User: Which surface of the target does this minibinder cover?

Model: It lies across several helices and neighbouring loops of a UspA family nucleotide-binding protein from Methanonatronarchaeia, where hydrophobic side chains sit among charged ones. All structures and binding changes here are computed predictions, not measurements.

User: These are the starting sequences.

Target: MKVLAPVRYPILEQGRRTLIKAKEIALENEAELVILYVNLFQDGDDIKKIELRREVERLIDGYPAQYIIKEGFLVEEVILDEIVRQNPDLVVLGKNQESKWKRLLKSLIKTEANRYFPNVEKYIKDRADTEIIVVD

Binder: GFEPGMRFSQEELARTRAFFQQAIYDAAQEHKRLIKAGASEEAIQEAKDNLDMAQDASSEFLIFRLKQEAADQ

A model of the two together, with the target as the first chain:
Amino acid sequence: MKVLAPVRYPILEQGRRTLIKAKEIALENEAELVILYVNLFQDGDDIKKIELRREVERLIDGYPAQYIIKEGFLVEEVILDEIVRQNPDLVVLGKNQESKWKRLLKSLIKTEANRYFPNVEKYIKDRADTEIIVVD
Amino acid sequence: GFEPGMRFSQEELARTRAFFQQAIYDAAQEHKRLIKAGASEEAIQEAKDNLDMAQDASSEFLIFRLKQEAADQ
């Protein structure tokens, strides 16, 4: 089992709860945990993997995790790309990220594009086997 | 907007992606510049709205790309 937990910097209260929940789920299931820091080019931040690991390790009580930094311009695109790359069983998101994800999926399913792209629904369903957990 | 049945070449996809990435970057820099300059709350909010619109347009392009990719399979 593989759990993906995207995080933004600075890690505020919702981010802390999301990471703690991801660790709890991973511990309960003896799962591999992947921590993804989404680094947006427009923010101009230069977050080092060592600094990210240090802060997150404290929050998750040293639970073993892979720490990944990925760059991009759009948070949901960076997360989607990593879901494709990692093929996780579960993604743990903060509530502030959930609505963008639901809108993305809903738009891909509900548009009239199905008339012109007959495989769109199958394409999305094949990638939607990843469960999403939302933390308040 | 991106209409049903519209198709982009790989070169057009790359160029359009780069256009939205630049639009997001520019809007973000203008928003930060206005905050640093102590601009009015109205000017800062307008710049934030422009950044949000650039991100929303880029998200619509992402949806278009994924639909074209799925149709090509």
């Amino acid at each position: 089992m593989k759990v993906l937990a995207p995080v933004r910097y600075p890690i505020l209260e919702q981010g802390r709860r999301t990471l703690i929940k991801a660790k709890e789920i991973a511990l309960e299931n003896e799962a591999e945990l992947v921590i993804l820091y989404v680094n947006l080019f427009q923010d101009g931040d230069d977050i080092k993997k060592i600094e990210l690991r240090r802060e997150v390790e404290r929050l998750i009580d040293g639970y073993p995790a892979q720490y990944i930094i990925k760059e991009g311009f759009l948070v949901e695109e960076v997360i989607l790309d990593e879901i494709v790359r990692q093929n996780p069983d579960l993604v743990v998101l903060g509530k502030n990220q959930e609505s963008k994800w639901k809108r993305l999926l809903k738009s891909l399913i509900k548009t009239e594009a199905n008339r012109y792209f007959p495989n769109v629904e199958k394409y999305i369903k094949d990638r939607a086997d990843t469960e999403i957990i939302v933390v308040d | 907007g991106f209409e049903p049945g519209m198709r982009f070449s790989q070169e057009e996809l790359a160029r359009t992606r780069a256009f939205f990435q630049q639009a997001i970057y520019d809007a973000a820099q203008e928003h930060k510049r206005l905050i640093k300059a102590g601009a009015s709350e109205e000017a800062i909010q307008e710049a934030k709205d422009n950044l949000d619109m650039a991100q929303d347009a880029s998200s619509e392009f992402l949806i278009f790309r994924l639909k074209q990719e799925a149709a090509d399979q």

How do they meet?

Model: The binder's first helix rests against target Q42 and F73. Its second runs past target L74, E76 and E77 toward L80, R103, L104, L108 and Y123. Each round mutates the baseline, the best binder so far.

User: How does L62D/K67F/A71F bind compared with the starting design?

Model: Far more weakly, the model predicts, with no reliable placement. In the baseline's second helix, L62 lies against target E77, K67 meets target L108, and A71 has no steady partner. Aspartate could repel E77, but the mutations aren't tested separately.

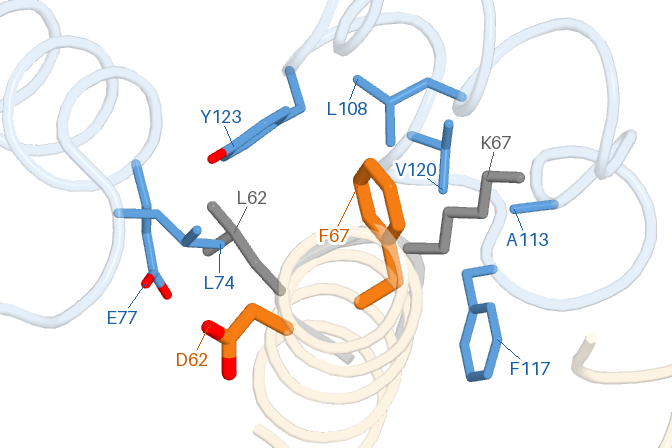
K67F and L62D near target E77 and L108, with old side chains gray, new ones orange and target residues blue. Dashes in these pictures mark polar contacts in a single prediction; the text counts only contacts that most of the models share.

User: Would Q21R/I24T/K32E/I63W be a gain or a loss?

Model: A large predicted loss, leaving the pose uncertain. In the baseline, Q21 and I24 cover target F73, K32 hydrogen-bonds to the target's Q42 backbone, and I63 nestles among target L104, S107 and L108. Glutamate cannot donate that bond, and tryptophan may be too bulky.

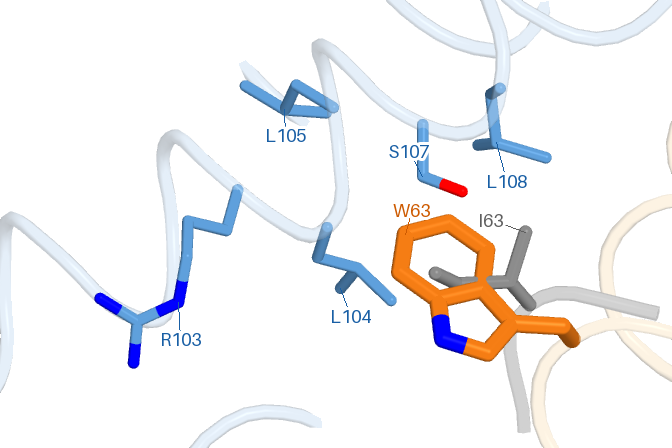
I63W beside target L104, S107 and L108.

User: Is Q55W/D56Y/A71L favourable or unfavourable?

Model: Strongly unfavourable in the prediction, with no dependable pose. Q55 originally touches target L74, and D56 forms a salt bridge with target R103. Tyrosine gives up that charge, and the new rings may crowd the second helix's binding face.

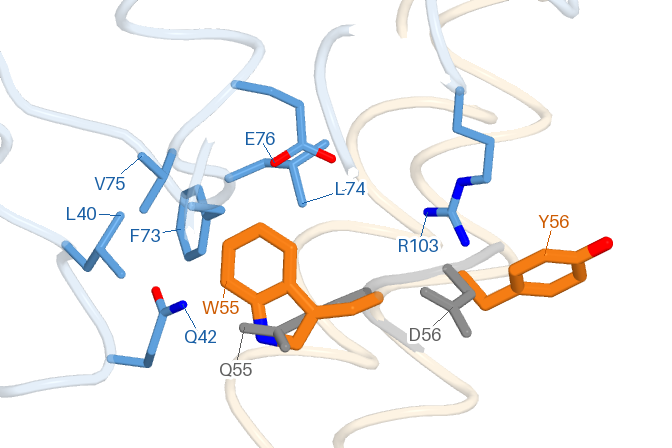
Q55W and D56Y on the earlier pose, near target L74 and R103.

User: What does P4L/R17D/Q73M do to affinity?

Model: It leaves predicted affinity about the same. Loop position 4 makes no steady contact either way, and the binder's last residue loses a faint touch on target R127. R17's salt bridge to target E77 disappears, along with some contact with target F73 and Y123, so that bridge seems dispensable.

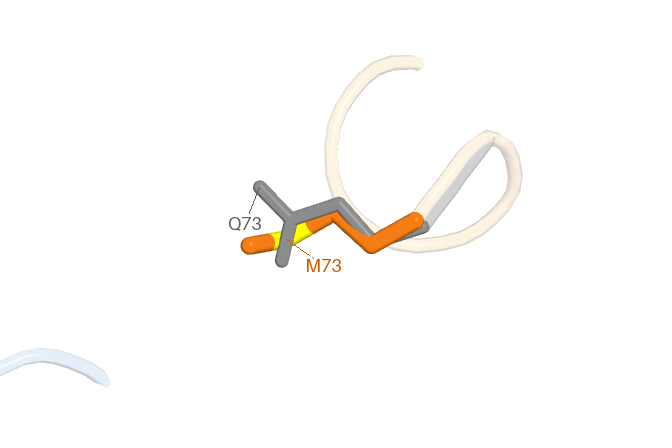
Q73M, with the old binder laid onto the new pose.

User: Is I24Q/A71N a poorer binder than the baseline, or a better one?

Model: A far poorer one, by prediction, and the model cannot place it confidently. I24 lies against target Q42 and F73, and a longer, polar glutamine may fit badly there. A71 has no steady contact to lose, though its mutation could still matter.

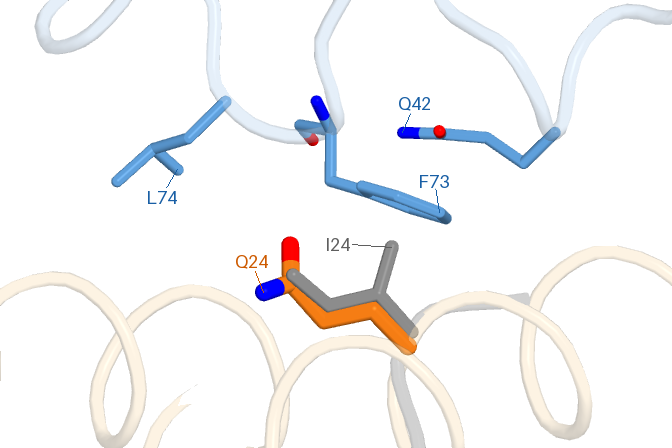
I24Q on the earlier pose, beside target Q42 and F73.

User: How does S58P/L62M compare with the baseline?

Model: It is predicted to bind far more weakly, without a trustworthy pose. S58 only grazes target L74, while L62 meets target E77. Methionine is a mild substitution, so proline disrupting the second helix is the likelier, though unisolated, cause.

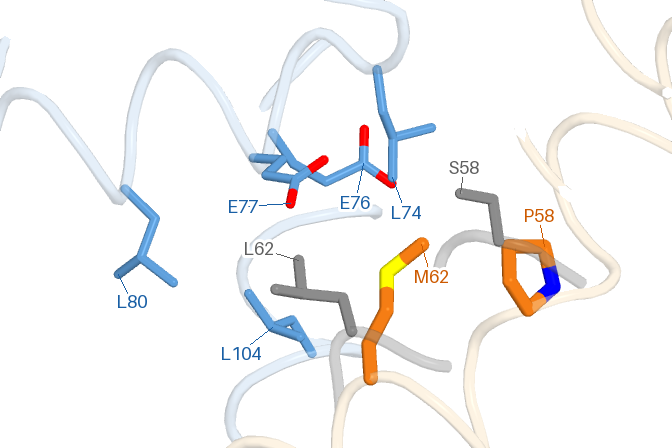
S58P and L62M on the earlier pose, near target L74 and E77.

User: Is S58Y/S59F a gain or a loss?

Model: A predicted gain, and it becomes the baseline. Where serine hardly reached, Y58 spreads over target F73, L74 and E77 and hydrogen-bonds to E77. F59 trades serine's hydrogen bond with target E76 for contact with target L74, E76, K100, R103 and L104. The rings probably fill space the serines left empty, since even charged target side chains offer nonpolar stems to lean on. Binder E60 also gains a salt bridge to target R103.

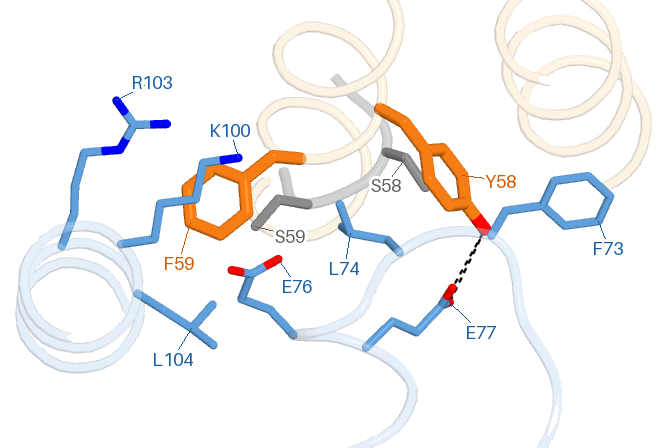
S58Y and S59F among target F73, L74, E76, E77, K100, R103 and L104.

User: Would K32E/R65Q/Q73E be favourable?

Model: Strongly unfavourable, the model says. K32 loses its hydrogen bonds to the target backbone at Q42 and D43, R65 its salt bridge to target E77, and binder Q73 its hold on target N119. Each mutation makes the binder more negative, which plausibly suits the acidic D43 and E77 poorly.

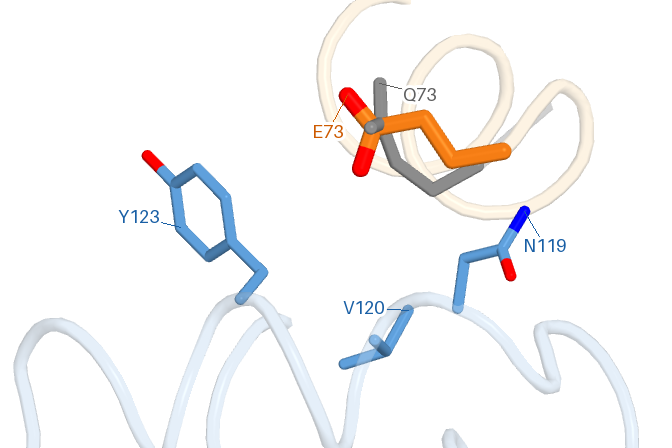
Q73E near target N119, V120 and Y123.

User: What happens to affinity with D26N/E60D/A71E?

Model: Predicted affinity rises, and all three mutations carry forward. The shorter D60 keeps the salt bridge to target R103. Position 26 stays out of contact, and position 71 loses its faint touch on target F117 and V120. The contacts don't explain the gain.

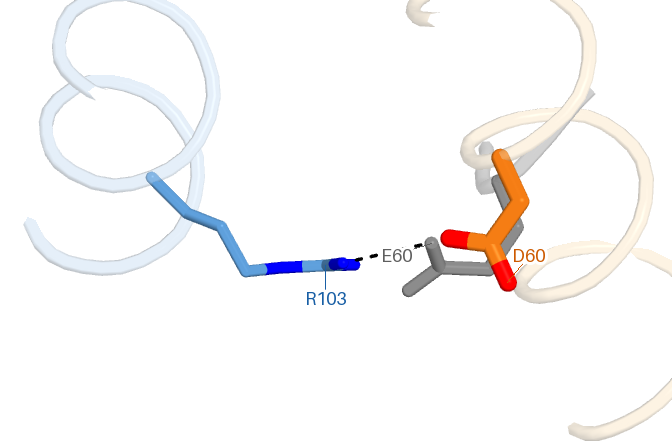
E60D beside target R103.

User: Is Y25F/L62E/R65Y/L66S a poorer or better binder?

Model: Far poorer in the model, which finds no convincing arrangement. In the baseline, Y25 touches target Q42, L62 and R65 meet target E77, and L66 sits against target L80 and Y123. Removing a positive charge near E77, adding a negative one and shrinking a hydrophobic contact could all contribute.

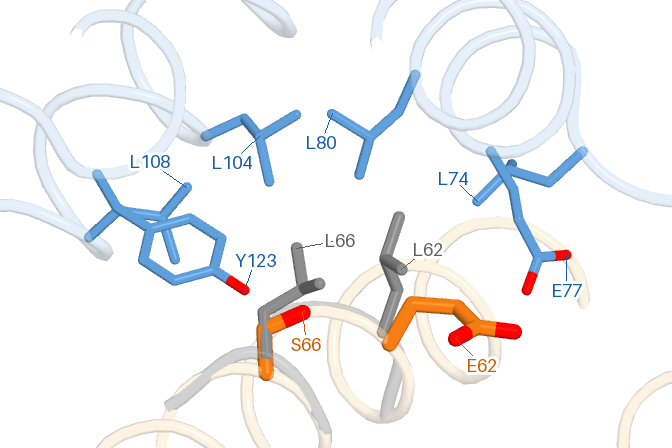
L62E and L66S on the earlier pose, near target E77, L80 and Y123.

User: How does F59L/R65L/L66P/E69D bind relative to the baseline?

Model: Far more weakly, by prediction, and the binder shifts. L59 keeps target L74 and L104 but loses E76 and R103. L65 meets target Y116 instead of bridging to E77, P66 leaves target L80 and Y123 for T111, and D69 reaches target R115. Proline may distort the helix, so these new contacts needn't mean a good fit.

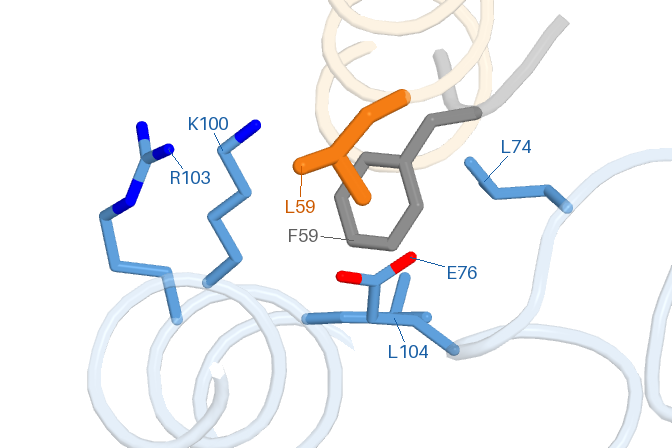
F59L among target L74, E76, K100, R103 and L104.

User: Would Q55F/L66F be a gain or a loss?

Model: A large computed loss. F55 settles against target Q42, which glutamine only brushed. F66 keeps target L80 but exchanges Y123 for L108, while binder F59 loses target E76. The rigid rings may disturb how the second helix sits.

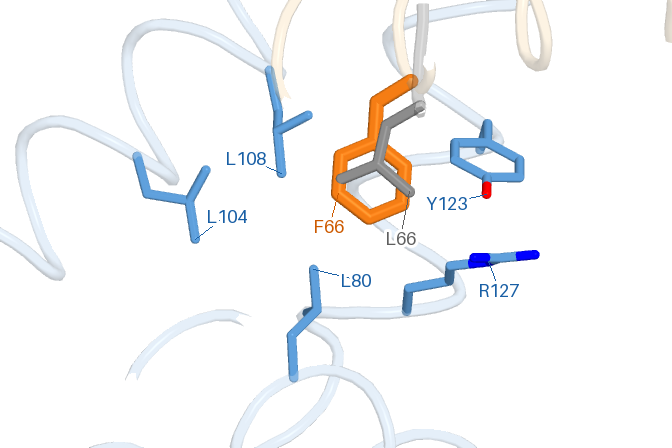
L66F among target L80, L104, L108 and Y123.

User: Is F8L/I24T favourable or unfavourable?

Model: Favourable in the prediction, making it the baseline. Loop position 8 has no steady contact before or after. T24 keeps target Q42 but releases F73, while binder Y25 gains target F41 and F73, and L62 gains target E76. Smaller threonine may let its neighbours settle closer. I24T also appears in the second round's heavy loss, so its companions matter.

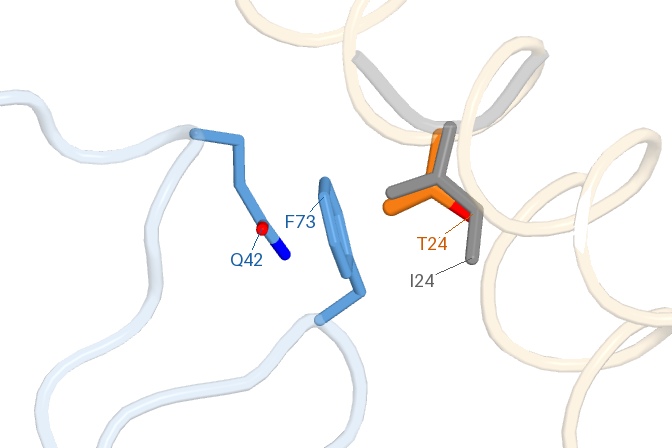
I24T beside target Q42 and F73.

User: What does Q45R/Q55E/F59L/D72E do to affinity?

Model: Predicted affinity hardly moves, so the baseline stays. E55 turns glancing contacts into a salt bridge with target K100, and binder D56 pairs with target R103. L59 keeps most of phenylalanine's partners but loses target L104. Positions 45 and 72 remain uninvolved. The new charge pairs may offset the reduced packing.

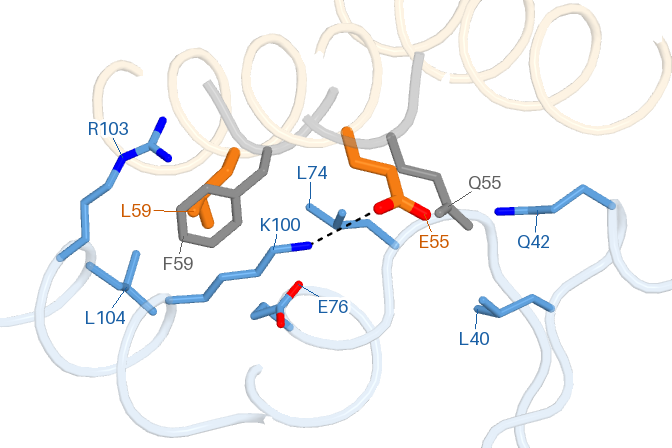
F59L and Q55E near target L74, E76, K100, R103 and L104.

User: Is A54I/A57G/A70I/D72E a poorer or better binder?

Model: Better, the model predicts, and it becomes the baseline. Near the second helix's end, A70 only skimmed target K110 and Y123, whereas I70 rests against target L108 and Y123. That hydrophobic reach is a plausible cause, though unisolated. The other mutated positions make no steady contact. Binder Q55 also gains a hydrogen bond to the target's F73 backbone, while Y25 and F59 lose some packing.

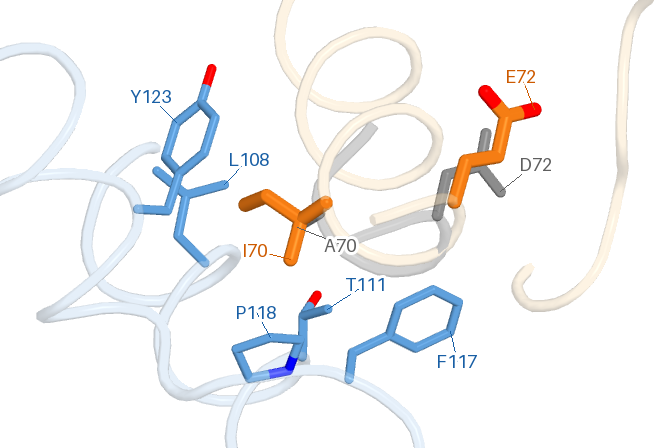
A70I and D72E near target L108, F117 and Y123.

User: How does I63E/I70V compare?

Model: It is expected to bind about as well as the baseline, which stays. E63 replaces packing against target R103 and L104 with a salt bridge to R103. The shorter V70 keeps target L108 but loses Y123. Position 63 apparently tolerates a charge that has a partner, although opposing effects could be cancelling.

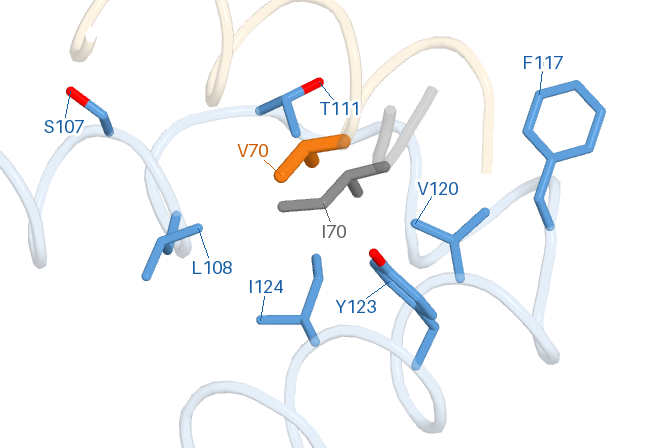
I70V near target L108 and Y123.

User: Is Y58S/F59Y a gain or a loss?

Model: A large predicted loss. S58 keeps only target L74, giving up F73 and E77, hydrogen bond included. Y59 retains phenylalanine's contacts and adds hydrogen bonds to the target backbone at K100 and L104. That suggests losing the ring at 58 is costly, though the extra hydroxyl at 59 may also fit poorly.

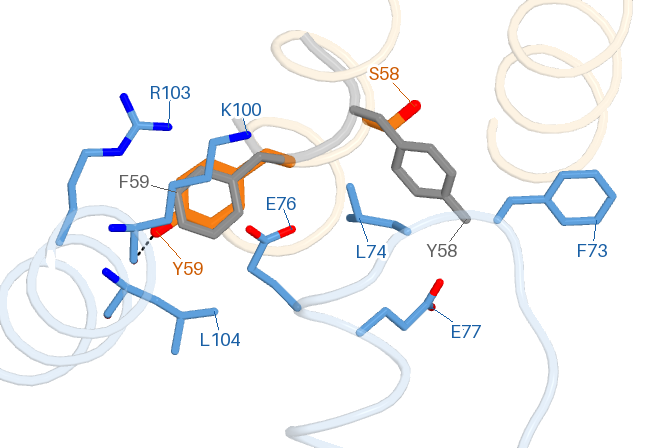
Y58S and F59Y among target F73, L74, E77, K100 and L104.

User: Is T24I/Q73W favourable or unfavourable?

Model: Unfavourable, by prediction. I24 regains target F73 alongside Q42, but binder Q55 and Y58 lose their contacts with F73. Binder W73 finds no steady partner, where glutamine grazed target F117 and R127. Isoleucine may compete with the second helix for target F73, though tryptophan's share is unknown.

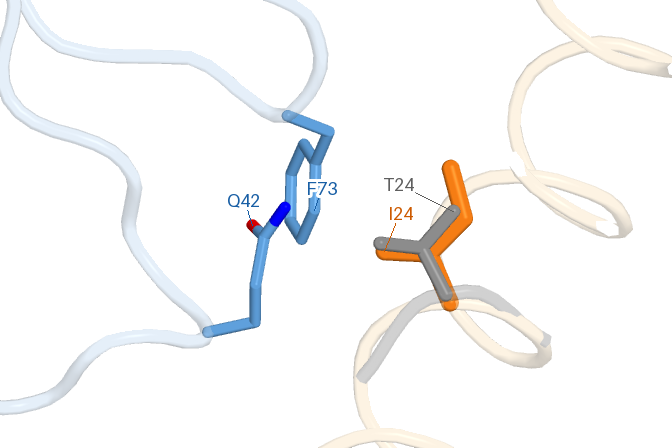
T24I beside target Q42 and F73.

User: Which design is best overall, and what does this target want?

Model: The baseline carrying F8L/I24T/D26N/A54I/A57G/S58Y/S59F/E60D/A70I/A71E/D72E. It has a confidently modelled interface and is predicted to bind far better than the start.

Final binder: GFEPGMRLSQEELARTRAFFQQATYNAAQEHKRLIKAGASEEAIQEAKDNLDMIQDGYFDFLIFRLKQEIEEQ

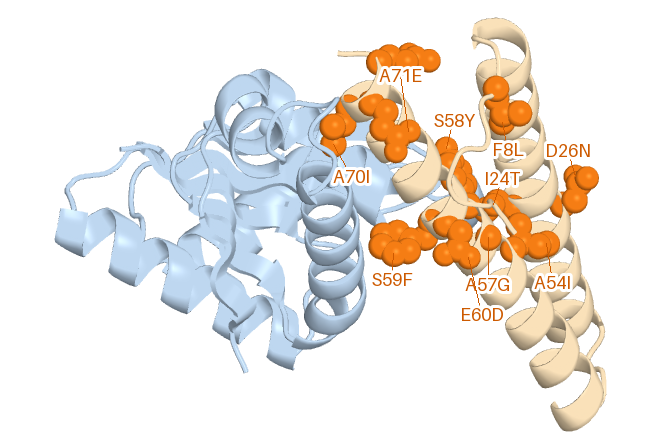
The final complex, with the target pale blue, the binder pale orange and mutated side chains as orange spheres.

The predictions favour a second helix with tyrosine at 58 across target F73, L74 and E77, and a large hydrophobic residue at 59 against the target's K100 to L104 stretch. The best design continues that face with L62, L66 and I70, reaching target L80, L108 and Y123. It also pairs opposite charges: D60 with target R103, R65 with target E77, and E69 with target R127. On the first helix, the predictions lean toward threonine at 24 beside target Q42 and lysine at 32 to bond with the target backbone.

They disfavour proline within the second helix, acids at 32 or 62, aromatics at 55, and replacing R65 or L66. These mutations all appear in combinations, so each warning is an inference.